The binder covers a largely helical surface of a 4'-phosphopantetheinyl transferase superfamily protein from an unclassified Mycoplasma, where aromatic side chains lie among charged ones, many of them basic. The binder is a nanobody, numbered sequentially rather than by an antibody scheme. All structures and outcomes here are computed predictions, untested by experiment.

Target sequence: MFKIGVDATNINRFINKKTSFINRVLSTQELAEYNQITDQNLKAKFLARAWAIKESIYKIDNSYIDFRNIDLVKKNNIWEFKNFCISITYVDNLVISVAISKEKNEKI

Starting nanobody: QVQLQESGGGLVQPGGSLRLSCAASGDISDYRFKGWYRQSPGKQRELVATIRLFSFDEHVYSVKGRFTISRENAKNAWYLQMNSLKPEDTGVYYCHAPFTASVQSWGQGTQVTVSS

In silico complex, binder last:
Amino acid sequence: MFKIGVDATNINRFINKKTSFINRVLSTQELAEYNQITDQNLKAKFLARAWAIKESIYKIDNSYIDFRNIDLVKKNNIWEFKNFCISITYVDNLVISVAISKEKNEKI
Amino acid sequence: QVQLQESGGGLVQPGGSLRLSCAASGDISDYRFKGWYRQSPGKQRELVATIRLFSFDEHVYSVKGRFTISRENAKNAWYLQMNSLKPEDTGVYYCHAPFTASVQSWGQGTQVTVSS
Repeated sequence: MFKIGVDATNINRFINKKTSFINRVLSTQELAEYNQITDQNLKAKFLARAWAIKESIYKIDNSYIDFRNIDLVKKNNIWEFKNFCISITYVDNLVISVAISKEKNEKI
Repeated sequence: QVQLQESGGGLVQPGGSLRLSCAASGDISDYRFKGWYRQSPGKQRELVATIRLFSFDEHVYSVKGRFTISRENAKNAWYLQMNSLKPEDTGVYYCHAPFTASVQSWGQGTQVTVSS
């Protein structure tokens, strides 16, 4: 059985966020990438994407309440984290994330 | 560390209304969740309503259609409007503002009693 989580947010909500907010949302690796970005719109997009993906994961598995423990990696143009399949899209200022996870079953 | 204080509880007749307030000691505008829980006598604490940051989704647990949660970020506060109160709504109501597992704030609770 698969579980599905969906989240949408506006990129503009993430313009000029406080450092304390950013540090609570991003993993250590993501923060290193984020701090290399100079353009404010690209910074906001980075945060909005991370937020939407992590919210969609949280809706599947509430144990991921601490977003810093979700380290998102883009591999072959696909965002990945553990057993979650993730797809995102953008429409103007909106980012939408869908996460899908197969429920863990113990092997016998 | 943010401190939370509930107010607005009391004794009310069935069918009546109450408005609970949660005041925070600091800026909670960026906190991911702002919620209300209740604990009825002899039962575990249960979620009543929550607001998620950057969402219009107001999840009203077990009290659908009667209770409304709202927020006022400028005042570092959020509210629970309780209408059509029933005796089974009696309990201690707590506000809660978890941001991460390590950043959790609970209020002291306010008593709501629905009785003739």

At the start, D27 and D30 in CDR1 form salt bridges with the target's K18 and K17, and R32 pairs with its E55. In CDR2, F54 lies against target R13, F14 and W51, while CDR3 meets target R24 and D66. Each candidate is built on and compared with the baseline, the best design so far. Replacements are always in the binder.

## Candidate 1: T100->D

T100 in CDR3 rests against target D66. Replacing it with aspartate is predicted to stabilize the complex, and D100 enters the baseline.

D100 forms a salt bridge with target R24, which the binder's S102 and V103 now also contact. Engaging this arginine probably outweighs the repulsion from nearby D66.

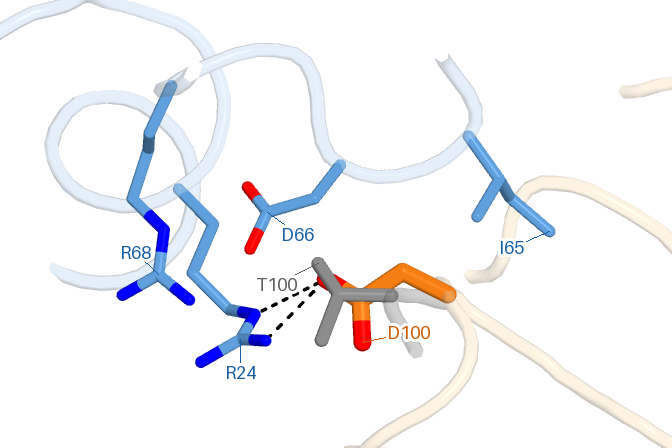
T100->D beside target R24, D66 and R68, with the old side chain gray, the new one orange and target residues blue. In every panel, a dashed line is a polar contact in that particular model; the text follows the consensus of the predictions, so the two can differ.

## Candidate 2: D27->W, F54->W

D27 in CDR1 pairs with target K18, and F54 in CDR2 contacts target R13, F14 and W51. With tryptophan at both, the candidate is predicted to bind more weakly and is set aside.

No reliable pose emerges. Losing a charge pair or crowding the aromatic patch could each be responsible.

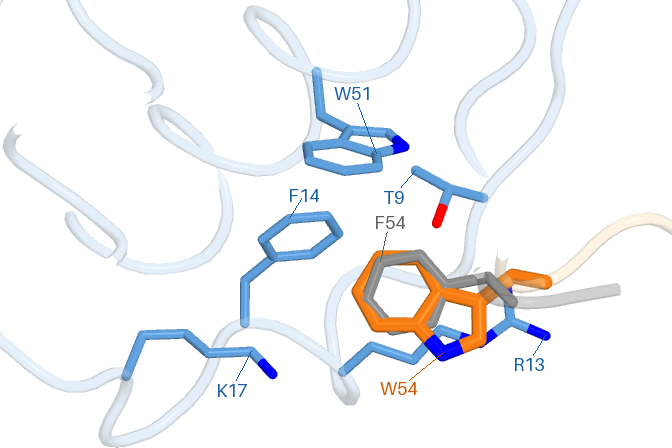
F54->W among target R13, F14, K17 and W51.

## Candidate 3: F33->Y, F56->I, V103->D

F33 in CDR1 touches target Y58, V103 in CDR3 touches target R24, and F56 in CDR2 has no consistent partner. Together, the replacements are expected to reduce affinity, so the baseline stands.

The binder cannot be placed with confidence, which leaves no contacts to explain the result.

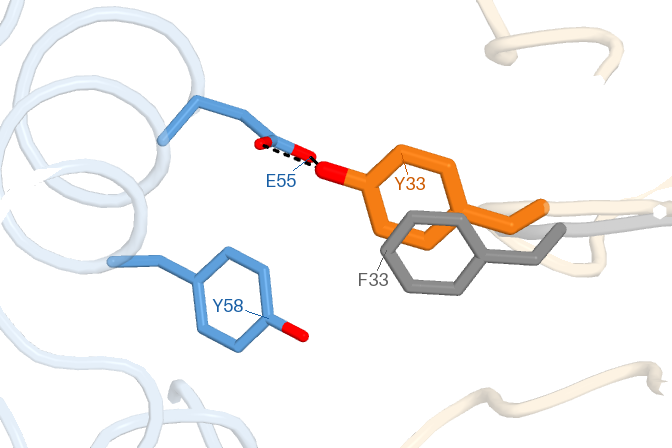
F33->Y beside target E55 and Y58.

## Candidate 4: F56->I, P98->F, A101->P

F56 in CDR2 and P98 in CDR3 make no lasting contact, while A101 grazes target I65. This candidate is predicted to bind much more tightly, and all three replacements are carried forward.

F98 and P101 both settle against I65, with P101 also meeting target D66. I56 only brushes target R13, and the binder's D100 adds a salt bridge to target R68. Covering the hydrophobic I65 may help, and proline may stiffen CDR3, but the contributions cannot be separated.

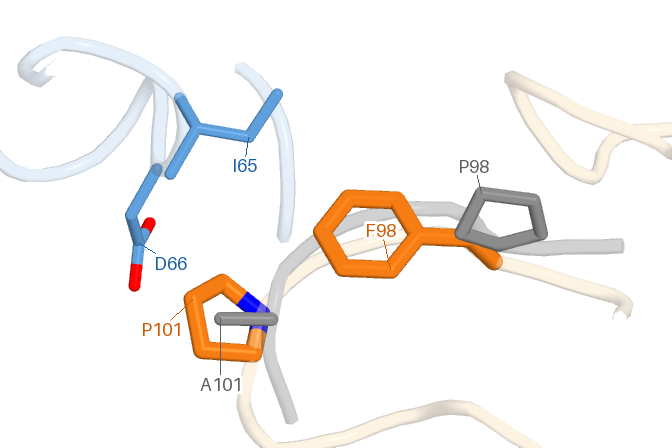
A101->P and P98->F beside target I65 and D66.

## Candidate 5: F33->Y, S102->R, V103->D

F33 now lies against target Y58 and I65. In CDR3, S102 hydrogen-bonds to target R24 and V103 leans on it. The combination is predicted to destabilize the complex greatly and is dropped.

Y33 only skims target E55 and Y58. D103 pairs with R24, but R102 gives up the serine's hydrogen bond and approaches target R68, where like charges plausibly repel.

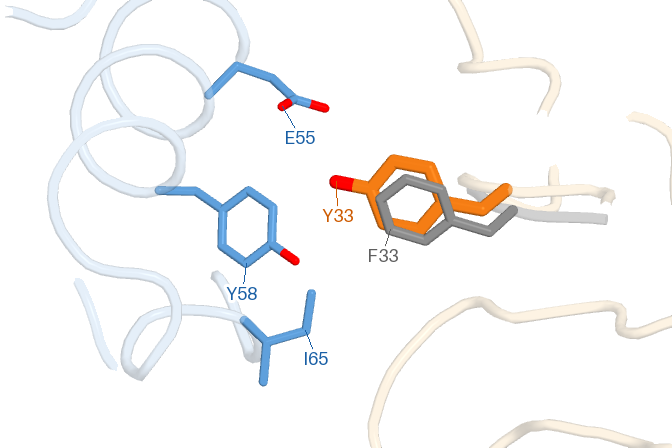
F33->Y with target E55, Y58 and I65.

## Candidate 6: I28->T, V103->D

I28 in CDR1 has no regular target contact, whereas V103 rests on target R24. The pair of replacements is predicted to be harmful, leaving the baseline unchanged.

T28 remains unengaged. D103 gains a salt bridge to R24, but the binder's D100 and S102 lose their bonds to it. The new carboxylate may simply compete for an arginine that already has partners.

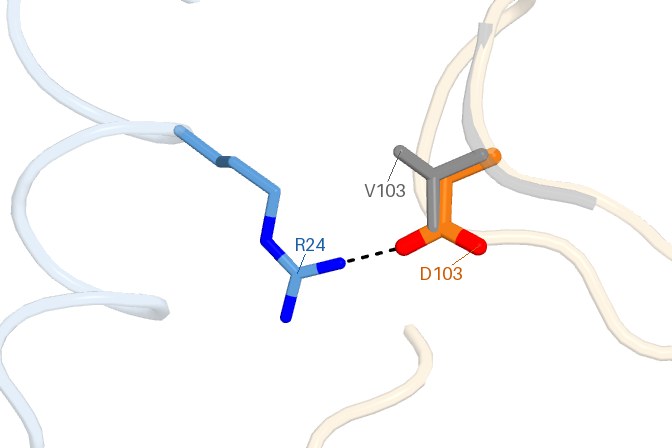
V103->D beside target R24.

## Candidate 7: I28->T, F33->Y

Both positions are in CDR1, where I28 lacks a steady partner and F33 contacts target Y58 and I65. These replacements are expected to enhance affinity, and both join the baseline.

T28 still has no partner. Y33 keeps Y58, leaves I65, and both touches and hydrogen-bonds to target E55. The binder's R32 regains its salt bridge to E55, while its L53 and F54 make backbone hydrogen bonds with target R13 and T9. Tyrosine's hydroxyl suits a carboxylate next to an aromatic ring, making it an attractive explanation, although T28 may contribute.

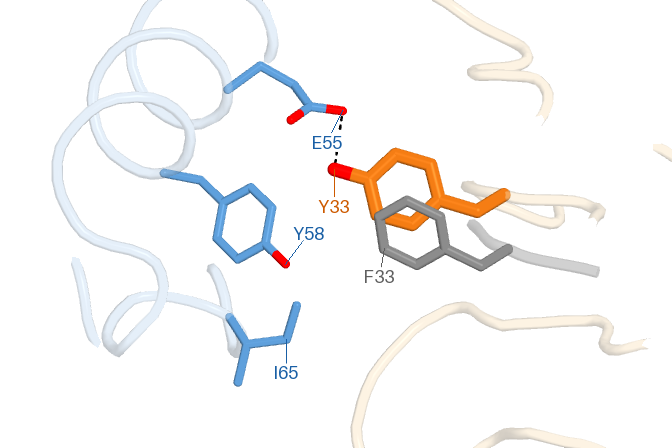
F33->Y near target E55, Y58 and I65.

## Candidate 8: D57->N

D57 in CDR2 makes only glancing contact with target K59. Its neutral counterpart, asparagine, is predicted to be very harmful and is not kept.

N57 has no stable contact, and the bonds from binder R32 to target E55 and from binder L53 to target R13 disappear. The negative charge may help balance target K59 and binder R52, though so light a contact hardly explains so large an effect.

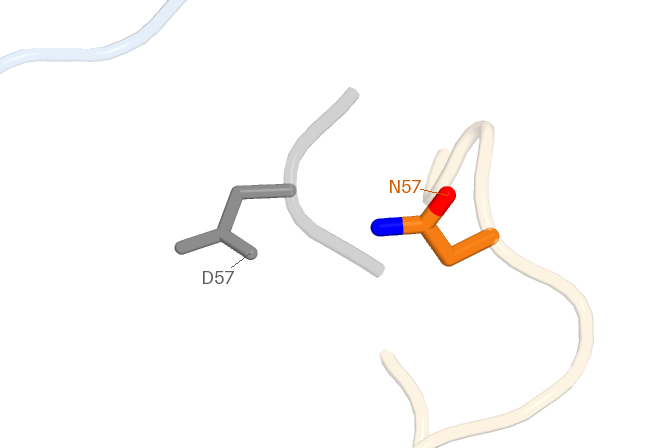
D57->N, with the old binder laid onto the new pose and no target residue close enough to draw.

## Candidate 9: S102->R, V103->D

S102 and V103 both engage target R24, by a hydrogen bond and by packing. The candidate is predicted to bind far more weakly, so both residues stay.

D103 pairs with R24, but R102 finds no lasting partner, and the binder's R32 loses its salt bridge to target E55. The new charge pair apparently cannot repay what is disturbed.

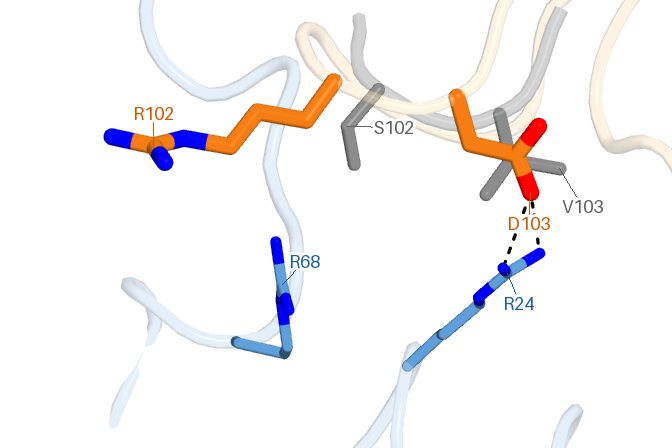
V103->D and S102->R with target R24 and R68.

## Candidate 10: R52->S, D57->N, S102->R

In CDR2, R52 lies against target K59 despite their like charges, and D57 grazes the same lysine. S102 bonds to target R24. Replacing all three is expected to reduce affinity sharply, and the baseline holds.

S52 and N57 have no steady contacts, while R102 sits near the positive target R68. Hydrogen bonds from binder S55 to target D7, and between the backbones of binder I56 and target A8, are lost. This suggests that CDR2 loosens from the target's strand.

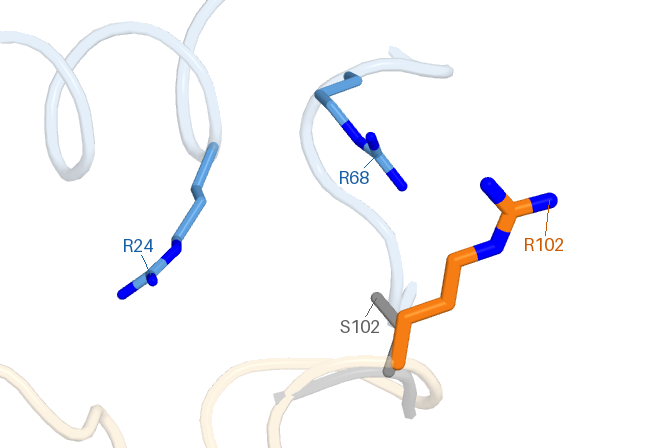
S102->R with target R24 and R68.

## Candidate 11: R52->S, V103->D

R52 contacts target K59, and V103 contacts target R24. A strong destabilization of the complex is predicted, and neither replacement is retained.

The pose is too uncertain to interpret, so the contacts offer no explanation.

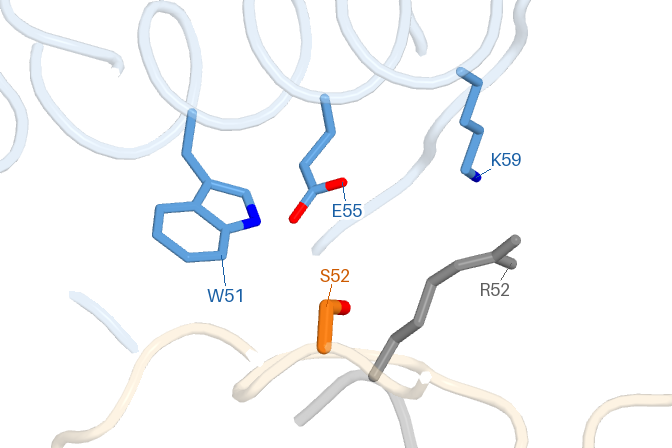
R52->S with target W51, E55 and K59.

## Candidate 12: E58->G

E58 in CDR2 makes no persistent contact with the target. Glycine here is predicted to be highly harmful, so E58 remains.

G58 has no partner either, yet the backbone bonds from binder L53 and F54 to target R13 and T9 vanish. The effect is probably indirect, perhaps because glycine makes this segment too flexible.

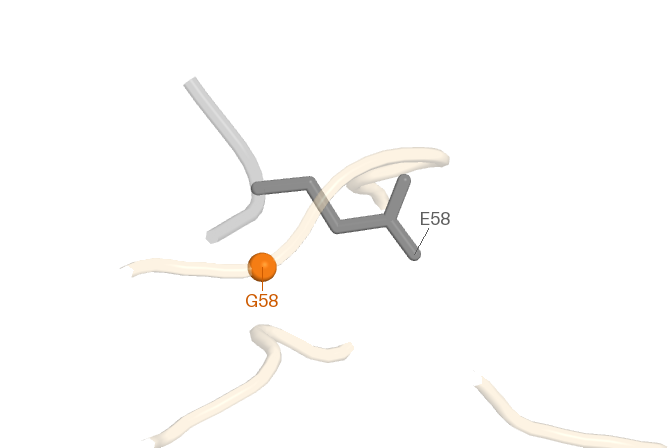
E58->G, with the old binder overlaid on the new pose and no target residue near enough to show.

## Candidate 13: R52->S

R52, which lies against target K59, is now replaced alone. The serine variant is predicted to bind much more weakly and is discarded.

S52 loses the lysine contact, and binder L53, F54 and S55 lose hydrogen bonds to target R13, T9 and D7. The long arginine seems to support CDR2 in a way that outweighs its apparent charge conflict.

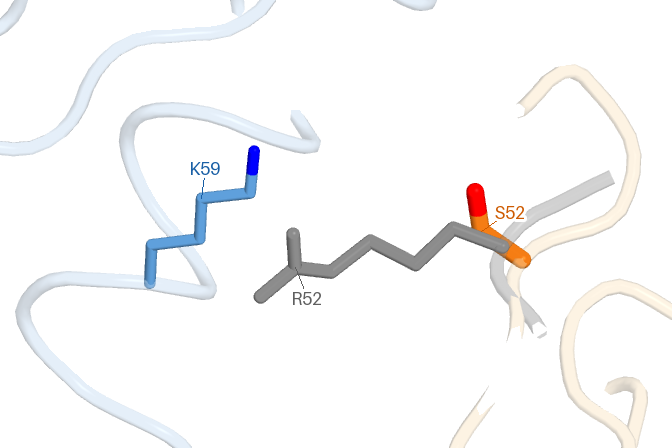
R52->S beside target K59.

## Candidate 14: Y33->F, D100->G

Y33 bonds to target E55 and touches Y58, while D100 bridges target R24 and R68. The replacements are predicted to destabilize the complex severely, and the baseline is unchanged.

F33 retains only Y58, and G100 has no stable contact. Both changes remove polar groups that had partners, a likely cause, although their shares are unknown.

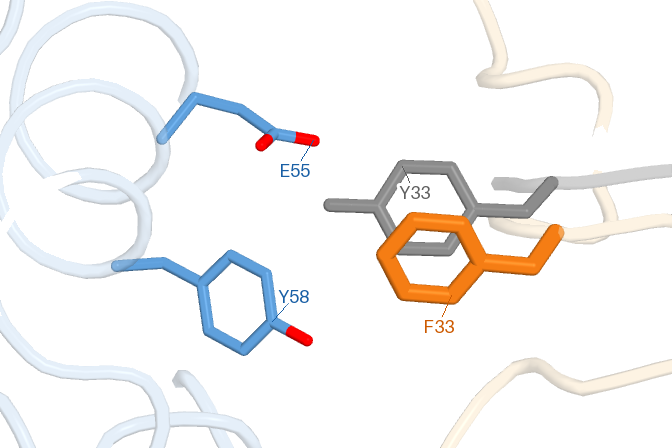
Y33->F beside target E55 and Y58.

## Candidate 15: R52->S, D57->N, V103->D

R52 and, faintly, D57 touch target K59, while V103 meets target R24. This set is expected to reduce affinity substantially and is rejected.

D103 both packs and pairs with R24, but S52 and N57 are disengaged. Each CDR2 replacement alone is already predicted to be very harmful, so they could account for the result.

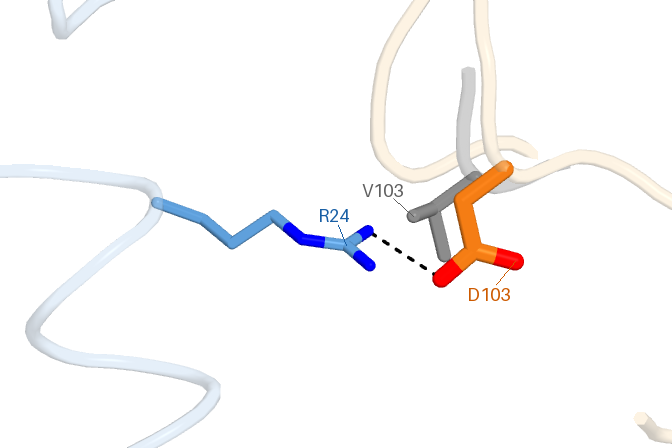
V103->D next to target R24.

## Candidate 16: F98->M

F98 in CDR3 rests on target I65. With methionine, the nanobody is predicted to bind more weakly, so phenylalanine stays.

M98 still touches I65, so the contacts do not explain the difference. A rigid ring may cover it better than a flexible chain.

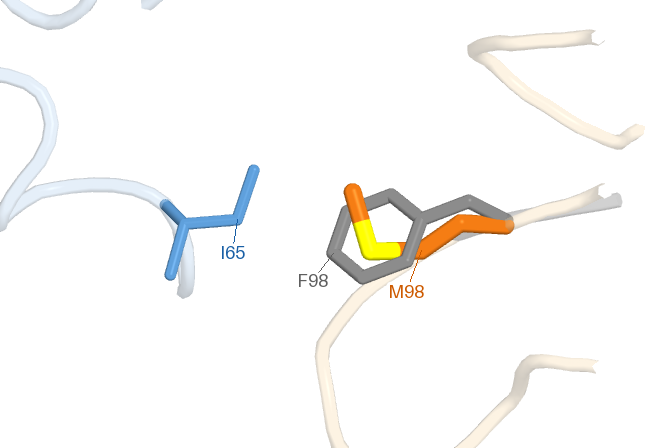
F98->M beside target I65.

## Candidate 17: F54->L

F54 in CDR2 nestles among target R13, F14, K17, F21 and W51, with a backbone bond to T9. Leucine is predicted to be harmful and is not adopted.

L54 keeps these contacts except K17, and binder L53 loses its bond to R13. The smaller, nonaromatic side chain probably fills this patch less well.

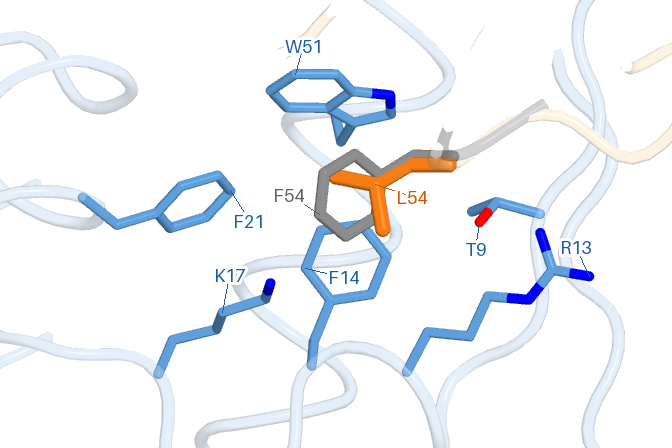
F54->L among target T9, R13, F14, K17, F21 and W51.

## Candidate 18: R32->W, F98->H

R32 in CDR1 lies along target W51 and F67, pairs with E55 and hydrogen-bonds to the backbone of I65. Binder F98 also touches I65. Much weaker binding is predicted, and the baseline stands.

The pose shifts. W32 contacts target R24, V25, W51 and F67, H98 scarcely reaches I65, and binder Y33 loses its hold on E55. Tryptophan's bulk may be a poor substitute for arginine's polar bonds, though the more polar histidine may share the blame.

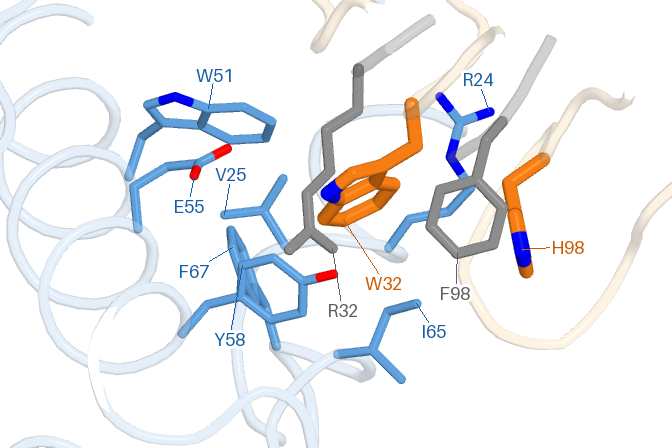
R32->W and F98->H with target R24, V25, W51, E55, I65 and F67.

## The final design and what the target wants

Candidate 7 is the best overall, carrying I28->T, F33->Y, F56->I, P98->F, T100->D and A101->P. It is predicted to bind far more tightly than the starting nanobody, and its interface is modelled with confidence.

Final sequence: QVQLQESGGGLVQPGGSLRLSCAASGDTSDYRYKGWYRQSPGKQRELVATIRLFSIDEHVYSVKGRFTISRENAKNAWYLQMNSLKPEDTGVYYCHAFFDPSVQSWGQGTQVTVSS

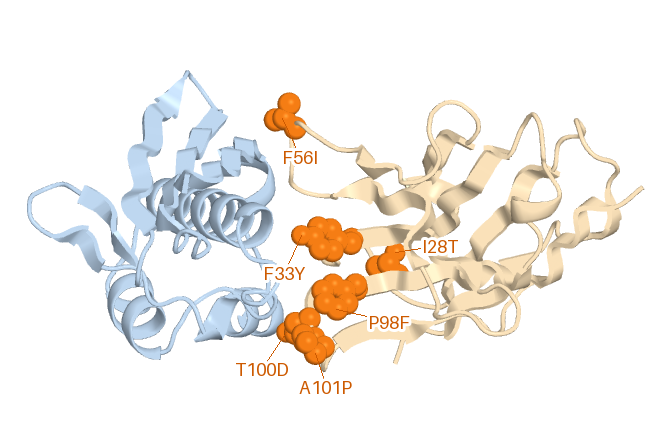
The whole final complex, with the target pale blue, the binder pale orange and side chains that differ from the start as orange spheres.

The predictions favor acidic residues facing the target's basic side chains, most clearly D100 between target R24 and R68, with D27 and D30 opposite K18 and K17. On the hydrophobic patches they favor phenylalanine, at binder position 54 against target F14, F21 and W51, and at 98, alongside P101, against target I65. Around target E55, the favored design has R32 and Y33, which combine packing with polar bonds.

In CDR2, the predictions favor keeping R52, D57 and E58, which appear to support the loop's hydrogen bonds despite unpromising contacts of their own. They disfavor stripping these side chains of charge or length. They also disfavor every tested combination containing R102 or D103, which argues for keeping a small hydrogen-bonding residue at 102 and a nonpolar one at 103 beside target R24.